The target is an antibiotic biosynthesis monooxygenase from Rhodobacterales, or possibly one domain of it, and the binder is an antibody Fv.

Target sequence: MQLLCRHDLTDFDAWKAAFDQAAEERRNAGLTVLQAWREADRETRIFVLYEVNVRDKAETYLATEARLMAGRAGVTDSSHHFLQTL

Starting design: VH: EVKLEESGGGLVQPGGSMKLSCVASGFTFSGYDLNWVRQSPEKGLDWVAEIISLAGLSVTHYAESVKGRFTISRDDSKNSVYLQMNNLRPEDTGIYYCTPEYNFIWYWGQGTLVTVSA VL: DVVMTQTPLSLPVSLGDQASISCRSSQSISSTNPFNPLHWFLQKPGQSPKLLIYKISERFSGVPERFSGSGSGTDFTLKISRVEAEDLGVYFCSQQNLRTYTFGGGTKLEIK

Co-folded model of the target and the binder:
Amino acid sequence: MQLLCRHDLTDFDAWKAAFDQAAEERRNAGLTVLQAWREADRETRIFVLYEVNVRDKAETYLATEARLMAGRAGVTDSSHHFLQTL
Amino acid sequence: EVKLEESGGGLVQPGGSMKLSCVASGFTFSGYDLNWVRQSPEKGLDWVAEIISLAGLSVTHYAESVKGRFTISRDDSKNSVYLQMNNLRPEDTGIYYCTPEYNFIWYWGQGTLVTVSA
Amino acid sequence: DVVMTQTPLSLPVSLGDQASISCRSSQSISSTNPFNPLHWFLQKPGQSPKLLIYKISERFSGVPERFSGSGSGTDFTLKISRVEAEDLGVYFCSQQNLRTYTFGGGTKLEIK
């Protein structure tokens, strides 16, 4: 199972610092980062693709992370899409 | 079993200060988002403040009506969350609940009454 | 802020009746976004609120199957298929965004 997240944020460096600091917590939640992107024509929008081992753990981690990043990195909107292979 | 014990409420004059405490047990305290929610007959349920911690980082958020006057804090070694309330107003009167939250599951204490009256 | 509007304010019922409580948000709360949750709480007389339904339709542990939540967008409903005496009290809906929480004004479920 994979998860595609989109974040609109105002402070990329703050996001990246907090994101990198939480690597162990993500690993414990069964999330592996497969790729990360910035939207080509919108520097304030990023995408992260994960492999998901345990969906309930991933949801718990991501709910806390989203609220943390709203305060620390100015995340204003997000989407989260759990995906199955076609 | 989740247990929450709020304390520190009472009668205070406008402009005064008060500190609320909540001691928790029955769950892994450091993993929870911590909140204060208040209730009054005139305003109903009214979220006050939160403190979130992840990976040694933390963030606080406040309702606009209390920003600059109230401060939420936590001490994970004591399984405790606090609400420092300064420059209190009659509109702050209500029952204050400690409301830990994890994975969309909310727990509520029994509340502590704060009365702000001249 | 997201404003939550509940109707009715008071709902008189007989035991065994079906009850339906409405909650409307000023902004869309989509079930496709797990971080835009809508919850229901019950406050029985003399007690603090307790979680009843989370994420629109998920019953919290120990909540009887006669309670069901539904809705999408801005319109949400709590239904009780057969009201029992232990169901009496005030029902609140709430939403949680990234920085704030807001609650509905409450619906008092009471005996005719």

The site is largely helical. It runs from E59 to R72, flanked by a second helix bearing A18, Q21, A22 and E25 and by a strand bearing H80. Binder residues carry the prefix HC (heavy chain) or LC (light chain), and unprefixed residues belong to the target. Numbering is sequential along each chain. In the starting design, CDR-H2 lies across both helices, while R67 forms a salt bridge with HC E50 and a hydrogen bond with LC Y101.

All structures and binding outcomes here come from a prediction model and are not measured. Each candidate is made from, and compared with, the best design so far, called the incumbent.

## Candidate 1: LC F35N

LC F35N, in CDR-L1, is expected to reduce affinity sharply and is not kept. The phenylalanine rests against L62, A63 and H80, whereas the asparagine hydrogen-bonds to the backbone of G71 in a different binding pose. A small polar amide probably cannot replace the ring on this largely nonpolar patch.

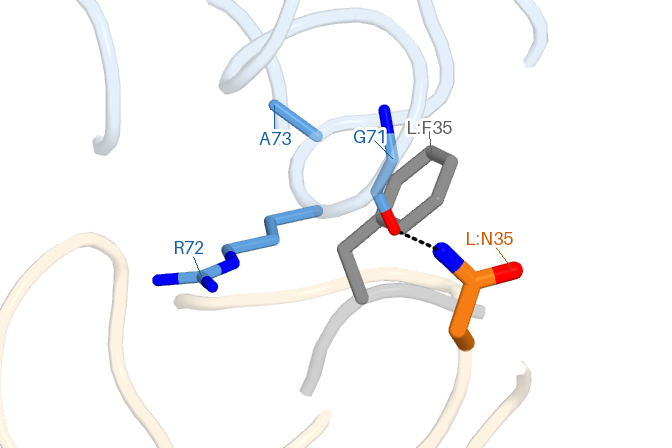
LC F35N near G71, R72 and A73, with the old binder laid onto the new pose, the old side chain gray, the new one orange and target residues blue. Throughout, dashed lines are the polar contacts of just the one model drawn; the description keeps to bonds found in a majority of the models.

## Candidate 2: HC V59G, HC F104N, LC L98G

Combining HC V59G, HC F104N and LC L98G brings a large predicted loss. In the incumbent, HC V59 covers L68 and G71, HC F104 meets A63, and LC L98 lies against A66 and A70. The variant cannot be placed reliably. Stripping hydrophobic side chains from several loops plausibly removes too much packing, although their effects cannot be separated.

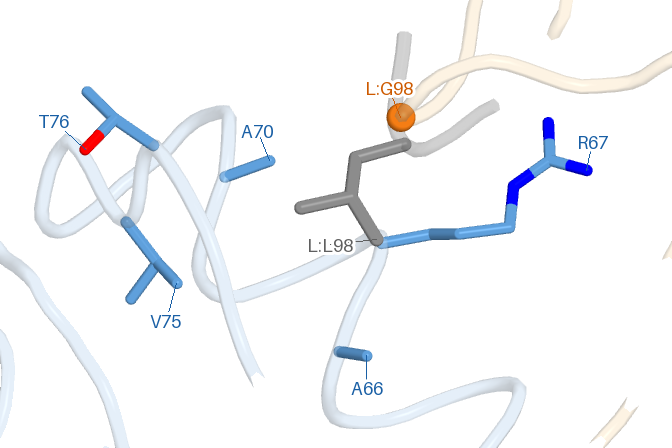
LC L98G, laid onto the earlier pose, beside A66, R67, A70, V75 and T76.

## Candidate 3: HC L54F, HC F104Y, LC K55N

With HC L54F, HC F104Y and LC K55N, the Fv is far less likely to bind, by the model. HC L54 normally nestles among E25, Y61, T64, E65 and L68. In the altered pose, HC F54 meets A63 and R67, HC Y104 sits at R72 instead of A63, and LC N55 lacks the lysine's salt bridge to E59. The ring may be too bulky for the leucine's niche, but that mutation is not tested alone.

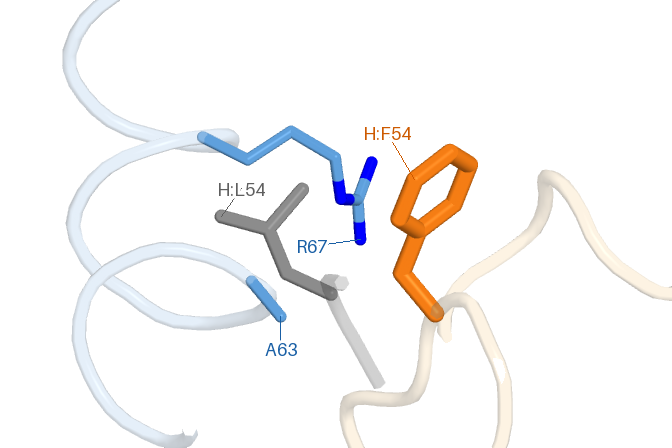
HC L54F with A63 and R67, the old binder superposed on the new pose.

## Candidate 4: HC A55N

HC A55N, in CDR-H2, gives a predicted loss. The alanine touches A22 and E25 while its backbone hydrogen-bonds to Q21. Asparagine keeps that bond and adds others to Q21 and E25, but gives up A22. The close fit of a methyl group may be worth more than polar bonds that must compete with water.

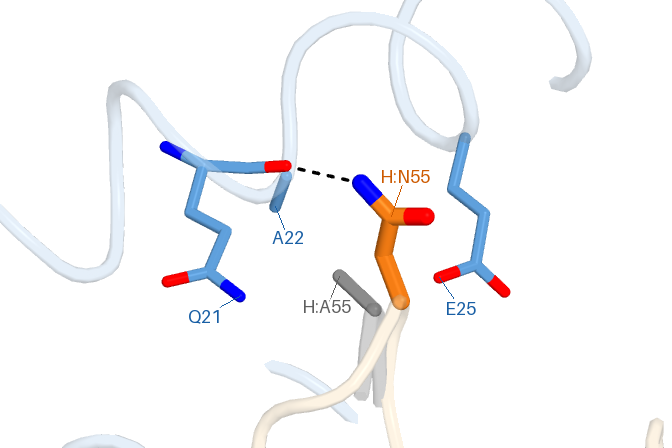
HC A55N beside Q21, A22 and E25.

## Candidate 5: HC S53L, LC P34H, LC Y101W

A steep fall in predicted affinity follows HC S53L, LC P34H and LC Y101W. Beforehand, HC S53 grazes T64, LC P34 leans on H80 and LC Y101 hydrogen-bonds to R67. Tryptophan lacks the tyrosine hydroxyl and could disturb the arginine's surroundings, but no dependable pose emerges, so the cause stays open.

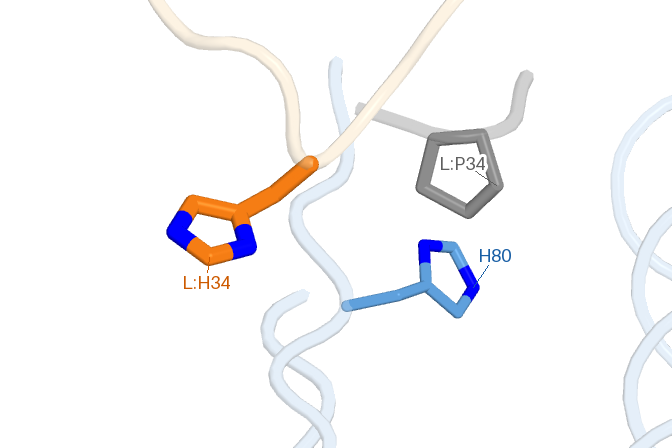
LC P34H next to H80, with the variant placed on the earlier pose.

## Candidate 6: HC L57D, LC L98S, LC R99K

HC L57D, LC L98S and LC R99K together are expected to reduce affinity greatly. HC L57 spans the helices, touching A18, Q21, L68 and R72. In CDR-L3, LC L98 and LC R99 both meet A70, the arginine also bonding to its backbone. The variant's placement is uncertain, but burying aspartate in place of leucine would probably be costly.

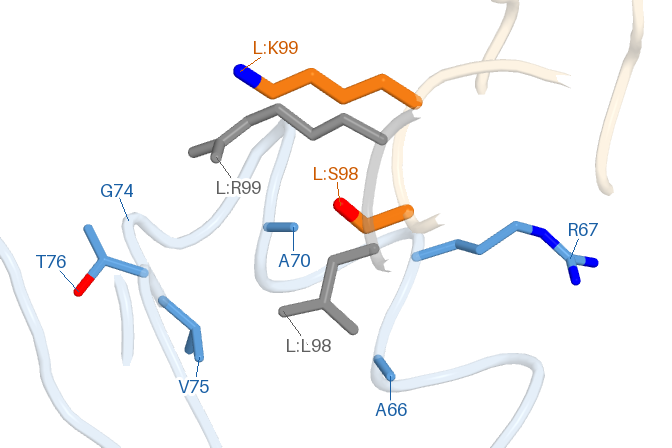
LC L98S and LC R99K near A66, R67, A70 and V75.

## Candidate 7: HC S58G, HC F104K, LC L98D

The model makes binding much less likely for HC S58G, HC F104K and LC L98D. The original residues supply a backbone hydrogen bond to R72, packing at A63, and packing at A66 and A70, respectively. No trustworthy pose shows what replaces them. A reasonable inference is that charged groups suit this alanine-rich face poorly, since methyl groups cannot compensate them for lost water.

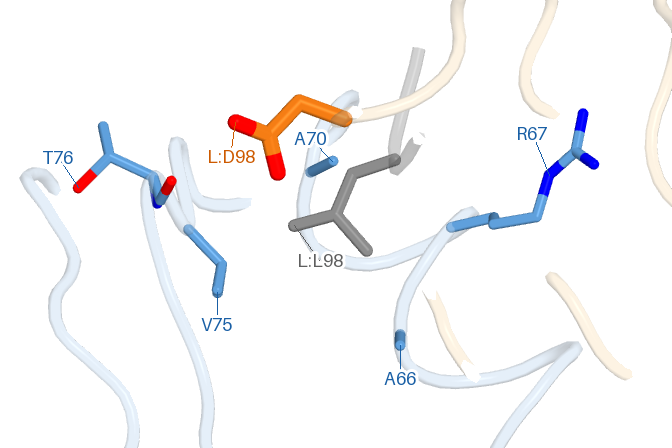
LC L98D, overlaid on the earlier pose, with A66, R67, A70, V75 and T76.

## Candidate 8: HC A55P

HC A55P produces a large predicted loss, leaving the starting design as the incumbent. Proline still touches E25, but the contact with A22 and the backbone bond to Q21 disappear, and neighbouring HC L54 loses E25 and E65. Proline has no amide hydrogen to donate and restricts the backbone, so it probably distorts the loop. As with asparagine, a larger residue fails to reproduce alanine's fit.

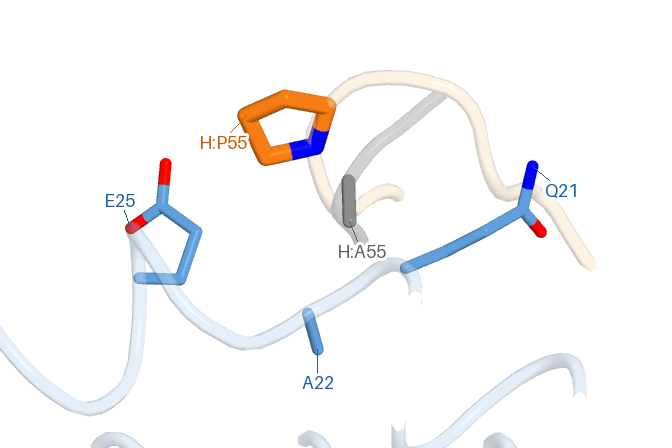
HC A55P beside Q21, A22 and E25.

## Candidate 9: HC D33L, LC P34I, LC F35Y

HC D33L, LC P34I and LC F35Y are expected to enhance affinity, and this candidate becomes the incumbent. In CDR-H1, HC L33 packs against T64 and R67, which the aspartate only brushes. LC I34 keeps the proline's contact with H80 and extends to E59 and L62. LC Y35 shifts from L62 and A63 to A66 and S78, retains H80, and hydrogen-bonds to D77 and the S78 backbone.

Elsewhere, LC T32 gains a backbone-to-backbone bond with H80, and HC F104 reaches E59. Broader nonpolar packing may explain the gain, but the credit belongs to the set.

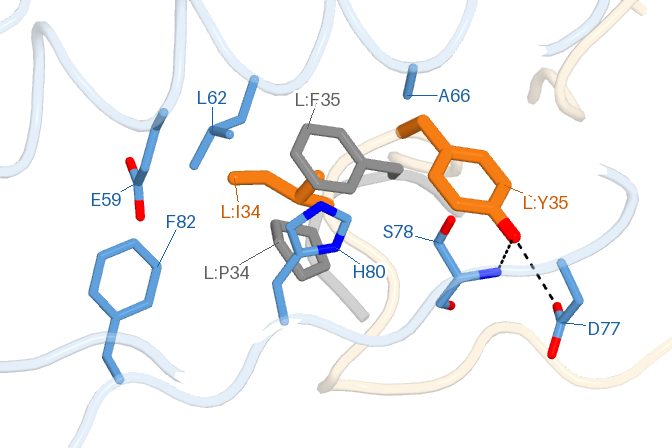
LC F35Y and LC P34I among E59, L62, A66, D77, S78, H80 and F82.

## Candidate 10: HC V59Y, HC E101D, LC K55G

Against the new incumbent, HC V59Y, HC E101D and LC K55G amount to a predicted loss. HC Y59 keeps G71 but trades L68 for R72, and HC D101 preserves the glutamate's salt bridge to R67. The LC K55 bridge to E59 vanishes, as does the packing of HC F104 against E59 and of LC R99 against A70. Several small losses may add up here.

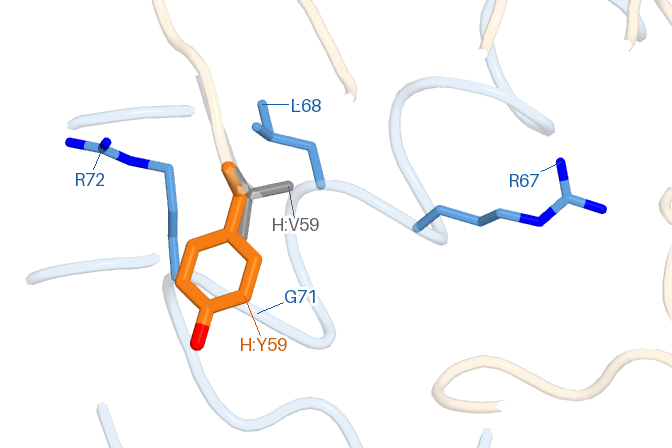
HC V59Y with R67, L68, G71 and R72.

## Candidate 11: LC Y35F

The reversion LC Y35F leaves predicted affinity about the same, so tyrosine stays. Phenylalanine forfeits the hydrogen bonds to D77 and S78, keeps A66 and H80, and returns to L62 and A63. The hydroxyl thus appears dispensable, which suggests that the gain in candidate 9 comes from HC D33L, LC P34I or both.

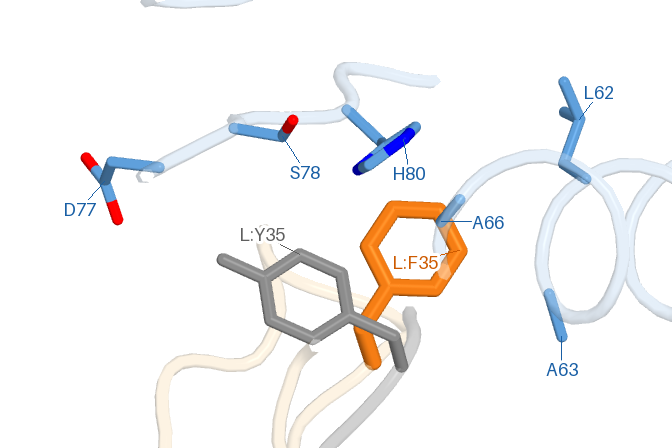
LC Y35F among L62, A63, A66, D77, S78 and H80.

## Candidate 12: LC Y35L

LC Y35L is about as likely to bind as the incumbent, by the model, and is not adopted. Leucine retains packing at S78 and H80 without the tyrosine's hydrogen bonds. LC I34 gains F82, while LC T32 loses its backbone bond to H80. Given the result for asparagine in the starting design, this position seems to need hydrophobic bulk, though not necessarily a ring.

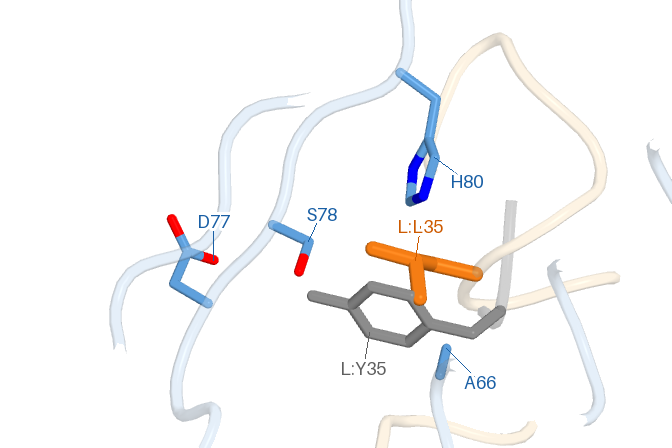
LC Y35L with A66, D77, S78 and H80.

## Candidate 13: HC V59T

HC V59T brings no appreciable predicted change, and valine is retained. Threonine holds the contact with L68 but lets go of G71. Its similar branched shape may suffice, unlike the glycine and tyrosine tried earlier, though both of those come with other mutations.

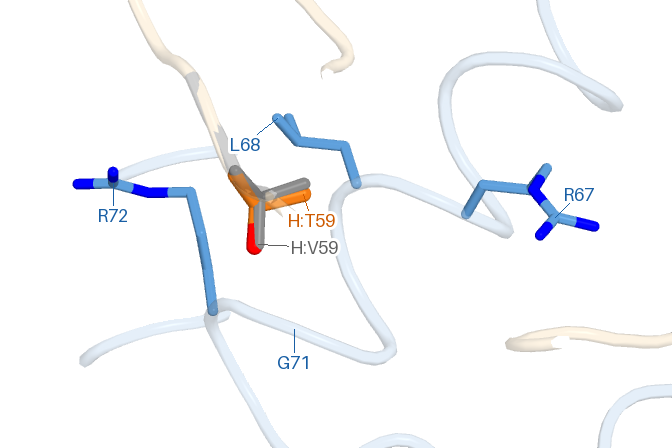
HC V59T near R67, L68, G71 and R72.

## Candidate 14: HC F104M, LC T32I, LC K55N

Expected affinity holds roughly steady with HC F104M, LC T32I and LC K55N, and the incumbent stands. HC M104 loses the ring's contacts with E59 and A63, LC I32 merely skims H80, and LC N55 makes no bridge to E59. New packing of HC V59 at R72 and LC Y35 at S79 does not obviously explain this tolerance. The lost contacts may simply contribute little, which cautions against blaming the salt bridge alone for candidates 3 and 10.

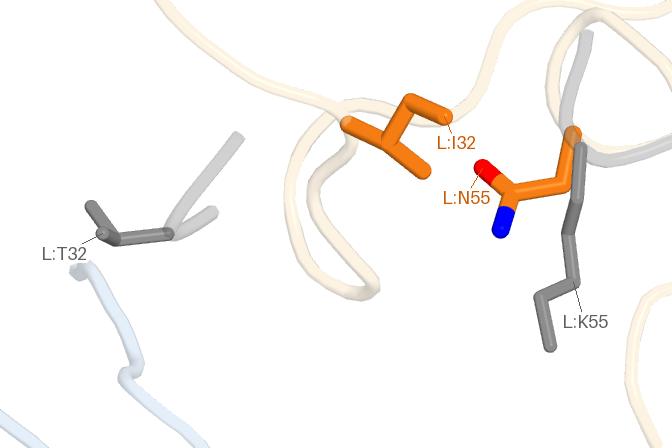
LC T32I and LC K55N, with the old binder laid onto the new pose and no target residue close enough to draw.

## Candidate 15: HC S53K, HC L57R, HC S58L

The CDR-H2 mutations HC S53K, HC L57R and HC S58L are expected to reduce affinity. None of the new residues engages the target consistently, so the packing of HC L57 across the helices and the HC S58 bond to R72 are gone. HC L33, HC I52 and HC L54 also lose contacts. New bonds from LC N33 to D77 and S78 apparently cannot offset the loosened heavy chain.

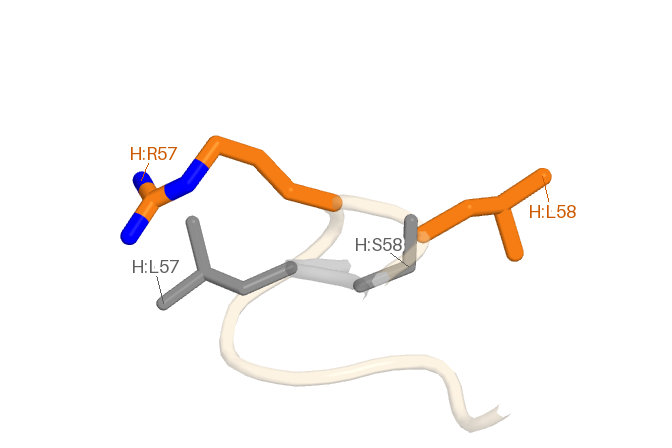
HC L57R and HC S58L, with the old binder superposed on the new pose and no target residue within drawing range.

## Candidate 16: LC T32S

LC T32S yields a predicted gain and is carried forward. Threonine pairs its backbone with that of H80 and touches H81; serine exchanges these for a different hydrogen bond to H80. Framework residue HC H61 now bonds to the R67 backbone and meets A70, LC I34 gains A63, and LC L98 leaves A66. Removing the branch shared by threonine and isoleucine may let the Fv settle differently.

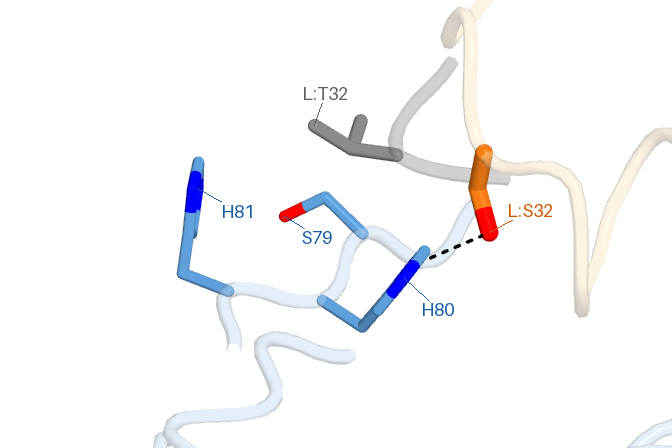
LC T32S beside S79, H80 and H81.

## Candidate 17: HC N103S, LC N97T, LC T100S

HC N103S, LC N97T and LC T100S are essentially neutral for predicted binding and are not kept. In CDR-H3, HC S103 reproduces the asparagine's hydrogen bond and packing at T60. LC T97 adds a backbone bond to R67 where there was no stable contact, and LC S100 remains at the fringe of R67. These conservative exchanges seem to preserve what matters.

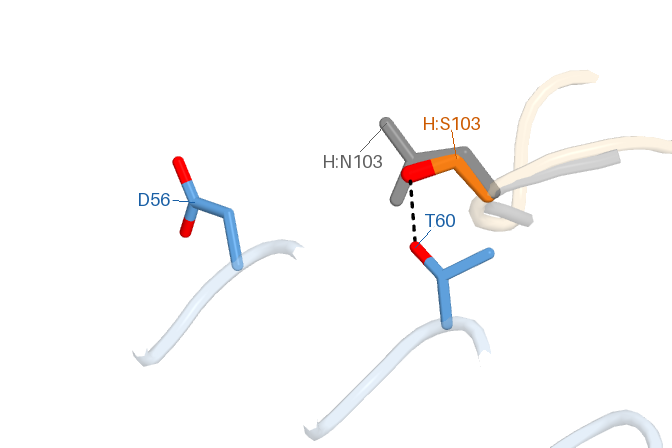
HC N103S with D56 and T60.

## The resulting design

The best design is candidate 16, which carries HC D33L, LC T32S, LC P34I and LC F35Y. By the model, it is far more likely to bind than the starting design, and its interface is predicted with confidence.

Final design: VH: EVKLEESGGGLVQPGGSMKLSCVASGFTFSGYLLNWVRQSPEKGLDWVAEIISLAGLSVTHYAESVKGRFTISRDDSKNSVYLQMNNLRPEDTGIYYCTPEYNFIWYWGQGTLVTVSA VL: DVVMTQTPLSLPVSLGDQASISCRSSQSISSSNIYNPLHWFLQKPGQSPKLLIYKISERFSGVPERFSGSGSGTDFTLKISRVEAEDLGVYFCSQQNLRTYTFGGGTKLEIK

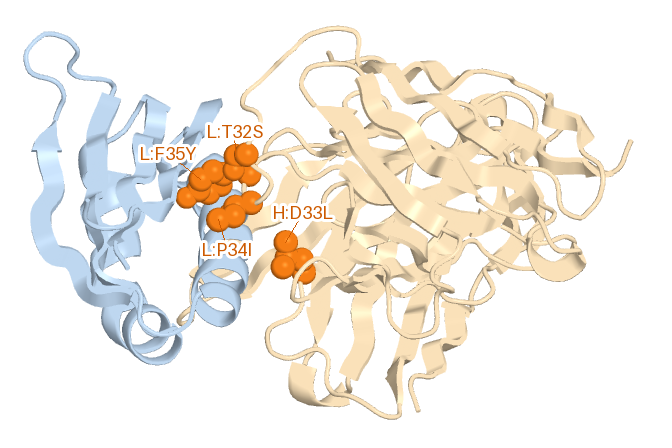
The whole final complex, with the target pale blue, the binder pale orange and side chains that differ from the start as orange spheres.

The predictions favor a binder that surrounds R67 with polar partners and covers the adjoining helices with nonpolar side chains. HC E50 supplies the countercharge, LC Q96 and LC Y101 provide hydrogen bonds, and HC L33 and HC I52 pack alongside. In CDR-H2, the favored pattern is leucine at HC 54 and HC 57, alanine at HC 55 and a small branched residue at HC 59, although the evidence for the leucines comes from combined mutations. Toward the H80 strand, it is serine at LC 32, isoleucine at LC 34 and a sizeable hydrophobic residue at LC 35.

The predictions disfavor asparagine or proline at HC 55, asparagine at LC 35, and combinations that put a charge at HC 57 or replace LC L98 with glycine, serine or aspartate. The E59 salt bridge and the LC Y35 hydroxyl appear negotiable, and extra hydrogen bonds are no reliable substitute for close nonpolar fit.